Researcher: The target is a DUF892 family protein from Posidoniimonas, and the binder is a nanobody facing a mostly helical site.

Target sequence: MLSDALDIYLNDHLAVLVAERELCQRMEQENEQTPLAGYLQEHRGLCEEGERIVRDLLKSRGANASSLKTTAAWLAEKLGRLKLNGQITGYAPASRVLELEGLTVATQARLMLWRCLSASGVTFAGEPSPDWDELCDQADRQLAELRALQSAAAADAFGDA

Starting nanobody: EVQLVESGGGLVQAGGSLGLSCSASGLIFPFVFMGWYRQAPGKQREFVARILLAGSTKYADTVKGRFTISRDNAKNTVYLQMNSLKPEDTAVYYCSSAGLTSAPYWGQGTLVTVSS

Computed backbone of the complex, before any changes:
């Protein structure tokens, strides 16, 4: 029972990682045939690696991964509401701005997760620990690019006419 | 009109080095994606390297460790430093750059020949 807080924390972050991956997948489809899709594919790969790390840690602790579908559905519904506020049909330029913001928030959460696990000294039974410094550096680099991408999306969507 | 102009191509001996540059003009906002592709005679155009607006890079496996891509956002210019050149690197090198959602723009290409 003393470990329940960490297991809850890990499951909450796993839900955010799943949402991050699913957002990438949807954005890839909506931006097919553009260079942005290539970046999103790379970004999704890092999300998938993060999911594996968290699932492995939960497994090594004898904990179950739980509640992922409910959290992913909630996040997808929130993003869907943002699309309706912008445009009813198709993929709008403003949708791209909002999706990049959402992806930025999720990536920041992933960075904070890696920092927390690094500082806590958590270990994996029978496995080498991930390189927490490299995971943090990867997320930091992604955050820098997401800020640049979001600025470009904003210029495209809201630039003066 | 957006224009991409490559420069720096030429003849170099195997093991040598060569620097390419590509300047973009006619932009309102800096290109998000800037990169290099190459095409050897009788082959398909292949990816070499690309760099994003905040500096993240990607390289083809065949050039990793030998080529370095960089950009100067103030000049809207992308560079490719090619070291330890091999005859297999002989190709026309094309600059390719894109905005967030635009189709890529392409330069006319610059020939790099690496002699044995």
């Amino acid at each position: 029972m003393l470990s329940d807080a960490l297991d809850i924390y890990l499951n909450d972050h796993l839900a955010v990682l799943v949402a991050e991956r699913e957002l990438c997948q949807r954005m890839e489809q909506e931006n097919e045939q553009t260079p942005l899709a290539g970046y999103l594919q790379e970004h999704r790969g890092l999300c998938e690696e993060g999911e594996r790390i968290v699932r492995d840690l939960l497994k090594s602790r004898g904990a179950n991964a739980s509640s992922l579908k409910t959290t992913a559905a909630w996040l997808a519904e929130k993003l869907g509401r943002l699309k309706l506020n912008g445009q009813i049909t198709g993929y709008a330029p403003a949708s791209r701005v909002l999706e990049l913001e959402g992806l930025t928030v999720a990536t920041q959460a992933r960075l904070m997760l890696w920092r927390c696990l690094s500082a806590s000294g958590v270990t994996f039974a029978g496995e080498p620990s991930p390189d927490w410094d490299e995971l943090c550096d990867q997320a930091d680099r992604q955050l820098a690019e997401l800020r640049a991408l979001q600025s470009a999306a904003a210029a495209d969507a809201f630039g003066d006419a | 009109e957006v224009q991409l102009v490559e420069s720096g191509g030429g003849l170099v001996q195997a093991g040598g080095s060569l620097g390419l540059s590509c300047s973009a003009s006619g932009l309102i906002f800096p290109f998000v994606f800037m990169g290099w592709y190459r095409q050897a005679p009788g082959k398909q155009r292949e990816f070499v390297a690309r760099i994003l607006l905040a500096g993240s890079t990607k390289y083809a496996d065949t050039v990793k460790g030998r080529f370095t891509i960089s950009r100067d956002n103030a000049k809207n210019t992308v560079y490719l430093q090619m070291n330890s050149l091999k005859p297999e690197d002989t190709a026309v090198y094309y600059c390719s750059s894109a905005g967030l959602t635009s189709a890529p723009y392409w330069g006319q290409g610059t020939l790099v020949t690496v002699s044995s």

How do they meet?

Modeller: All structures and binding outcomes here are computed, not measured, and numbering is sequential along each chain. In the nanobody's CDR1, Phe33 rests on target Pro35 and Leu36. CDR2 hydrogen-bonds to target Glu145 and forms salt bridges with Glu42. In CDR3, Leu100 lies against target Leu36, Arg96 and Ala153.

Researcher: With that nanobody as the working design, what does F33W+A54Y+T101S do?

Modeller: Predicted affinity falls sharply. Binder Ala54 sits against target Ala144 and Glu145, where tyrosine may be too bulky, but the mutant has no reliable pose to check.

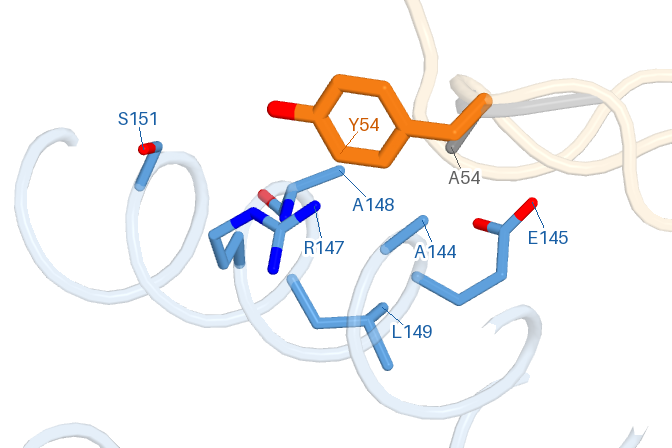
A54Y overlaid on the earlier pose near target Ala144 and Glu145, with the old side chain gray, the new orange and the target blue. These views use one predicted model apiece and draw its polar contacts as dashes; the text follows the consensus of the predictions, so the two can differ.

Researcher: And F33E+L53I+G55V?

Modeller: Computed binding goes down. The new contacts are uncertain, though glutamate would put a charge where binder Phe33 covers nonpolar target Pro35 and Leu36.

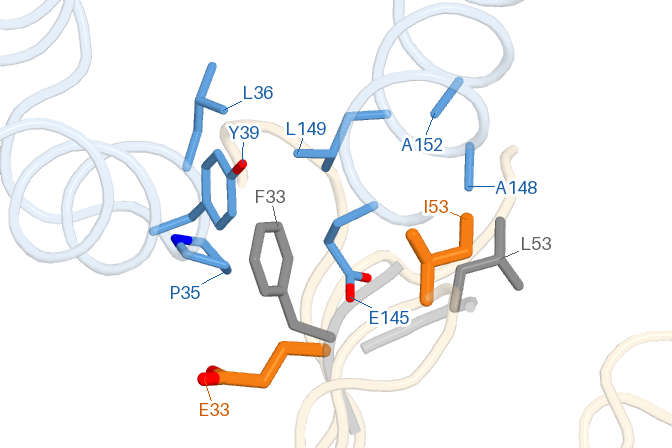
L53I and F33E near target Pro35, Leu36 and Ala148.

Researcher: What about V32L+L52R+G55Q?

Modeller: It brings a large predicted loss, with no dependable placement. Binder Leu52 nestles against target Tyr39 and Glu145, a space that may not accommodate a long, charged arginine.

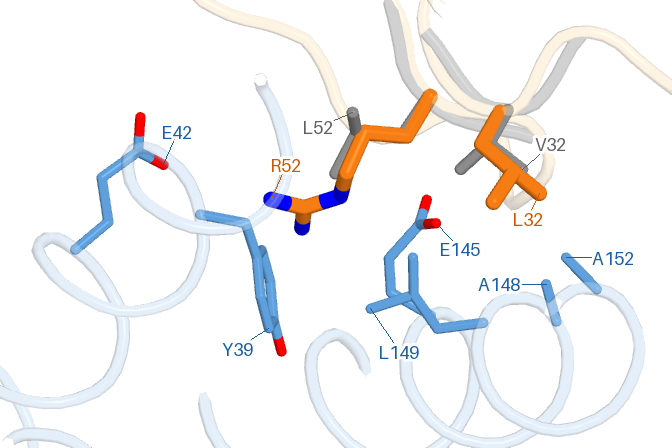
L52R and V32L overlaid on the earlier pose near target Tyr39, Glu145 and Leu149.

Researcher: How does F33I+G55K+T101Q fare?

Modeller: Predicted affinity is much lower, and the pose is unresolved. Binder Gly55 bonds to target Glu145 through its backbone, whose shape a side chain might disturb. The replacements also remove the ring on target Pro35 and alter the residue beside target Arg96.

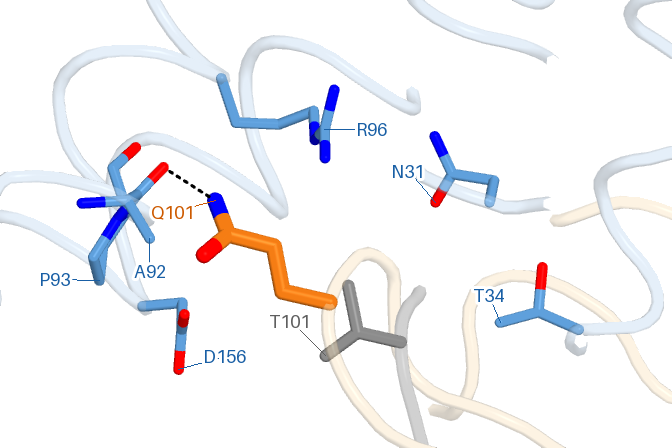
T101Q near target Arg96 and Asp156.

Researcher: What happens with F33Y+A54Q+T101S?

Modeller: Computed binding drops steeply. Tyrosine and glutamine add polar groups where the binder meets target Leu36 and Ala144, but without a trustworthy pose the cause stays open.

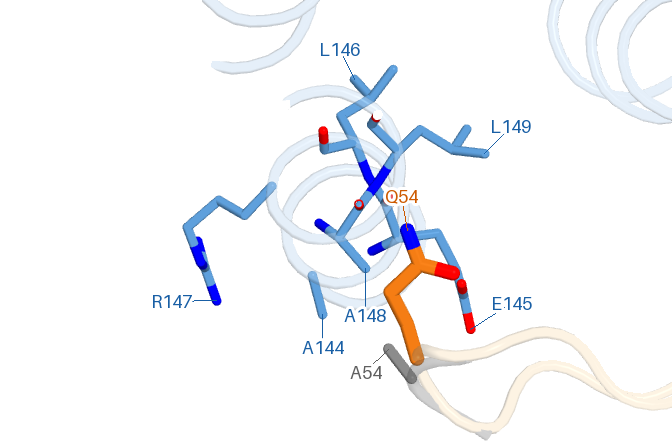
A54Q overlaid on the earlier pose near target Ala144 and Glu145.

Researcher: And V32F+F33V+L53R?

Modeller: This is expected to reduce affinity greatly. No clear pose emerges. Valine may cover target Pro35 and Leu36 less fully, while arginine replaces the binder leucine lying on target Ala148.

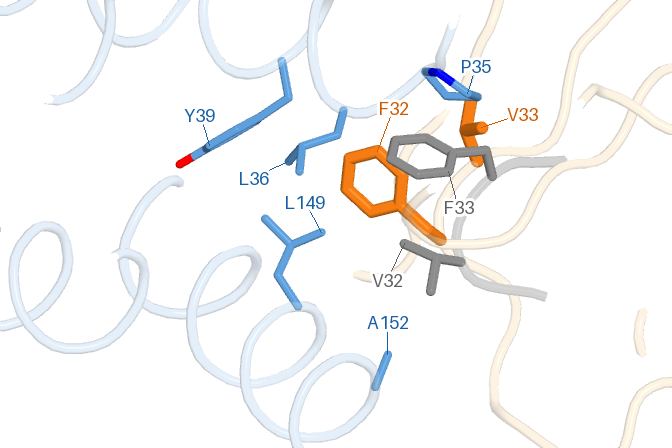
F33V and V32F near target Pro35, Leu36 and Ala152.

Researcher: What does R50N+S56F+L100F do?

Modeller: Predicted affinity rises, and this becomes the working design. Binder Phe56 gives up serine's side-chain hydrogen bond to target Glu145, keeps the backbone one, and spreads onto Gly38, Tyr39 and Glu42. Binder Phe100 retains leucine's contacts and adds target Leu149 and Ala152. Binder Asn50 only grazes target Pro35, and the salt bridges from binder Arg50 and Lys58 disappear. Broader aromatic packing plausibly outweighs them, though no replacement can be credited alone.

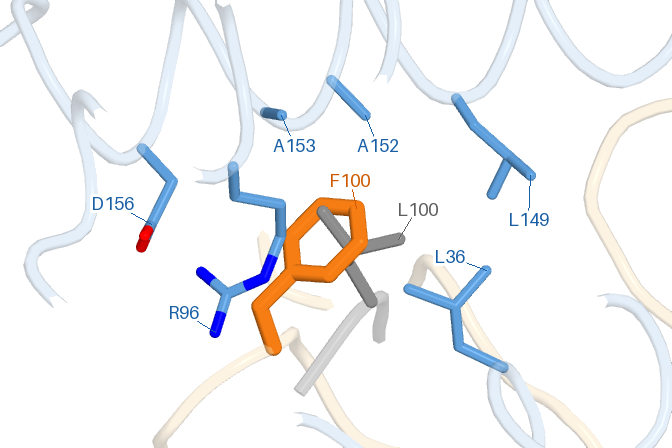
L100F among target Leu36, Arg96, Leu149 and Ala152.

Researcher: From there, what about F33L+L52R+F56Y?

Modeller: Predicted affinity falls a long way, with no credible pose. Binder Leu52 also touches target Leu149 in the working design, so arginine may bring charge into largely nonpolar surroundings.

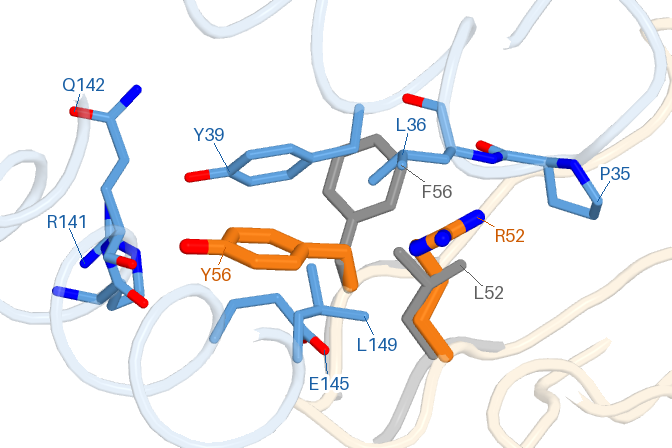
F56Y and L52R overlaid on the earlier pose near target Tyr39, Glu145 and Leu149.

Researcher: And F29L+F33L+F100H?

Modeller: The predicted loss is large. These binder phenylalanines cover target Ala155, Pro35 and Leu36, among others. Smaller leucines and a more polar histidine probably cover them less well, although the mutant cannot be placed reliably.

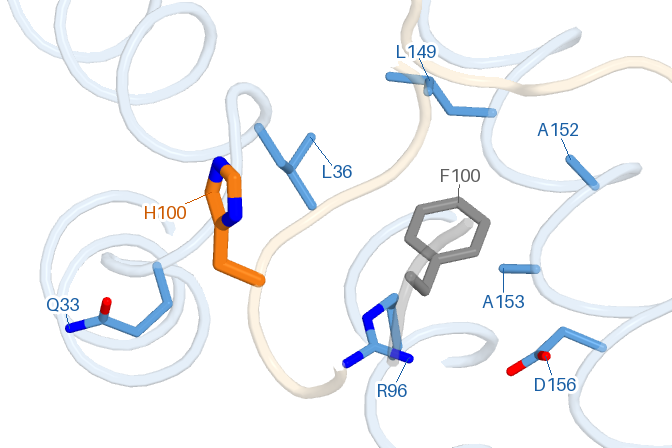
F100H overlaid on the earlier pose near target Leu36, Arg96 and Ala153.

Researcher: How about F33W+G55L+F56Y?

Modeller: Computed binding goes far down. Each replacement enlarges a residue already touching the target, near Pro35 or Glu145. Crowding is possible, but the pose is too uncertain to tell.

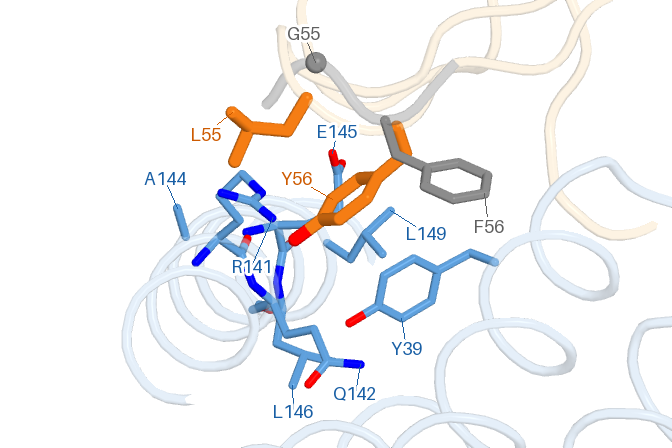
F56Y and G55L overlaid on the earlier pose near target Tyr39 and Glu145.

Researcher: What follows from N50Y+F56N+T101W?

Modeller: Predicted affinity is far lower, with no settled pose. Asparagine removes the ring lying on target Gly38 and Tyr39, and the bulky replacements for binder Asn50 and Thr101 may not fit.

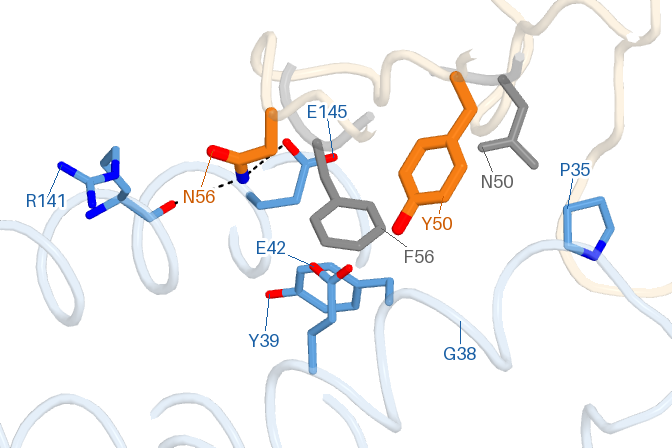
F56N and N50Y near target Pro35, Tyr39 and Glu42.

Researcher: And I28T+V32P+L53P?

Modeller: That gives a predicted gain and becomes the working design. Binder Pro32 rests on target Ala152, which valine only brushed. Binder Pro53 stays on target Ala148 but loses a backbone hydrogen bond to Glu145. Binder position 28 has no lasting contact before or after. Prolines may hold the loops in a suitable shape, since the contacts alone hardly explain the gain.

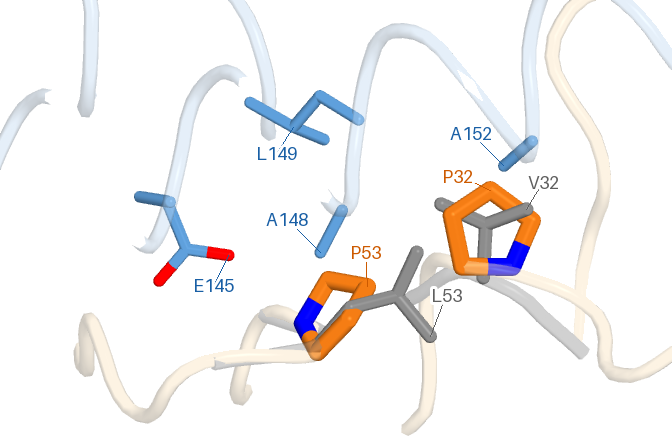
L53P and V32P near target Ala148 and Ala152.

Researcher: What does F33L+F56G+F100I do to that design?

Modeller: Predicted affinity falls heavily. The pose shifts, binder Leu33 keeps only target Pro35, and binder Gly56 keeps only the backbone bond to target Glu145. Binder Ile100 still packs broadly, so lost coverage elsewhere seems the likelier cause.

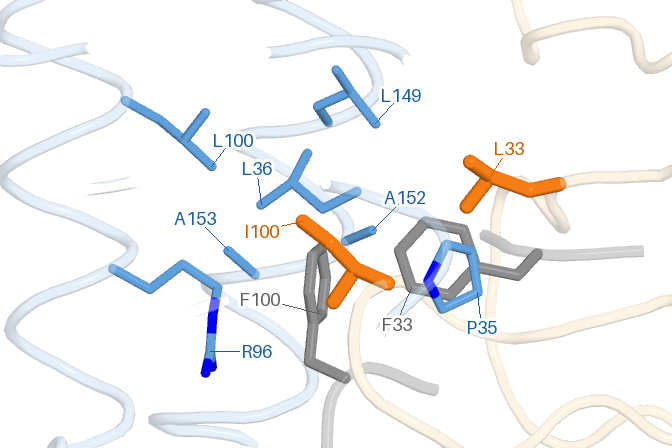
F100I and F33L near target Pro35, Leu36 and Arg96.

Researcher: And F29S+P32G+L52F?

Modeller: Computed binding goes down sharply. Binder Ser29 and Gly32 let go of target Ala155 and Ala152. Binder Phe52 reaches target Pro35 and Leu36 but leaves Glu145, and its new packing apparently cannot compensate.

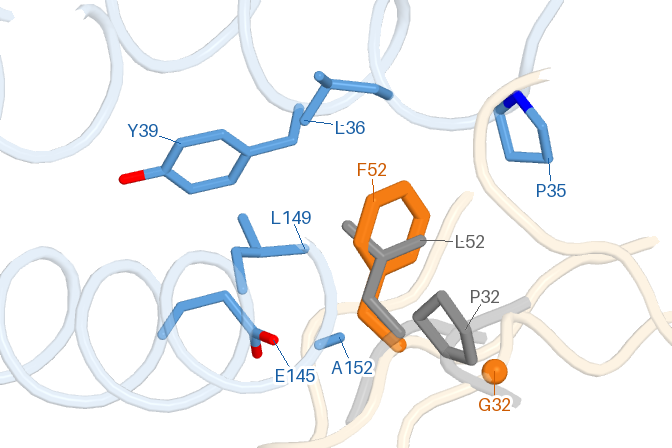
L52F and P32G near target Leu36, Tyr39 and Ala152.

Researcher: How does F29P+L52A+F100Q fare?

Modeller: It is expected to reduce affinity greatly. Binder Pro29 loses target Ala155, and binder Ala52 loses target Tyr39 and Leu149. Binder Gln100 hydrogen-bonds to target Arg96 but abandons the ring's other contacts, suggesting that this bond is a poor trade for nonpolar packing.

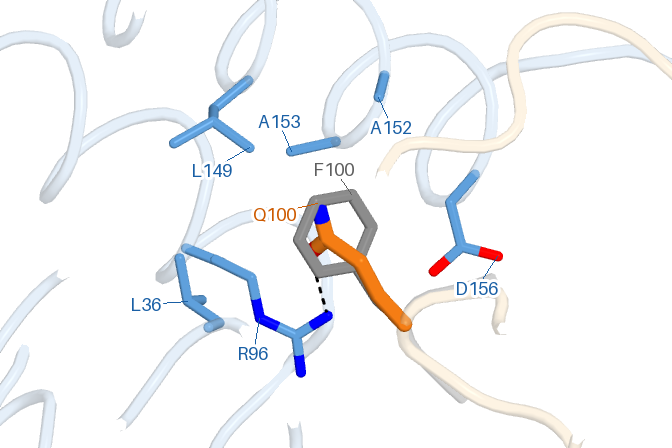
F100Q near target Leu36, Arg96 and Ala153.

Researcher: What about F56R+F100W+T101K?

Modeller: Predicted affinity is much lower. Binder Arg56 trades some packing for a salt bridge to target Glu42 and a hydrogen bond to Gly38. Binder Trp100 keeps the old contacts and adds target Leu149, while binder Lys101 reaches target Tyr91. These contacts do not explain the loss, though stripping water from the new charges may be costly.

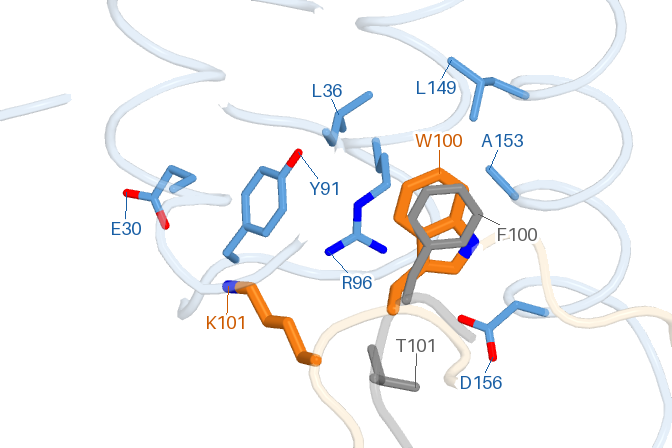
F100W and T101K near target Leu36, Tyr91 and Arg96.

Researcher: Which design is best overall?

Modeller: It carries I28T+V32P+R50N+L53P+S56F+L100F. Its predicted affinity is far higher than at the start, and its interface is modelled with moderate confidence.

Final sequence: EVQLVESGGGLVQAGGSLGLSCSASGLTFPFPFMGWYRQAPGKQREFVANILPAGFTKYADTVKGRFTISRDNAKNTVYLQMNSLKPEDTAVYYCSSAGFTSAPYWGQGTLVTVSS

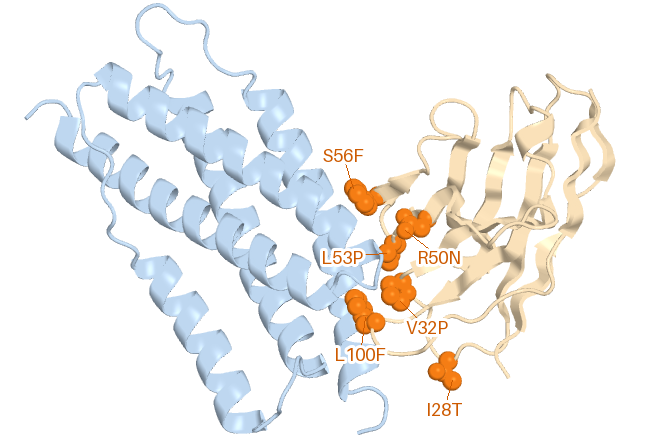
The final complex, with the target pale blue, the binder pale orange and the changed side chains as orange spheres.

Researcher: What does this target want from a binder?

Modeller: The predictions favor broad nonpolar packing: binder Phe33 on target Pro35 and Leu36, binder Leu52 on target Tyr39 and Leu149, binder Phe56 across target Gly38, Tyr39 and Glu42, and binder Phe100 among target Leu36, Arg96 and Ala153. Small binder residues Ala54 and Gly55 offer backbone hydrogen bonds to target Glu145, while binder Phe29, Pro32 and Pro53 line the same target helix.

They disfavor combinations that shrink the large nonpolar residues, swap them for polar, charged or bulkier ones, or enlarge Ala54 and Gly55. Every mutant combines several replacements, so each position's preference remains an inference.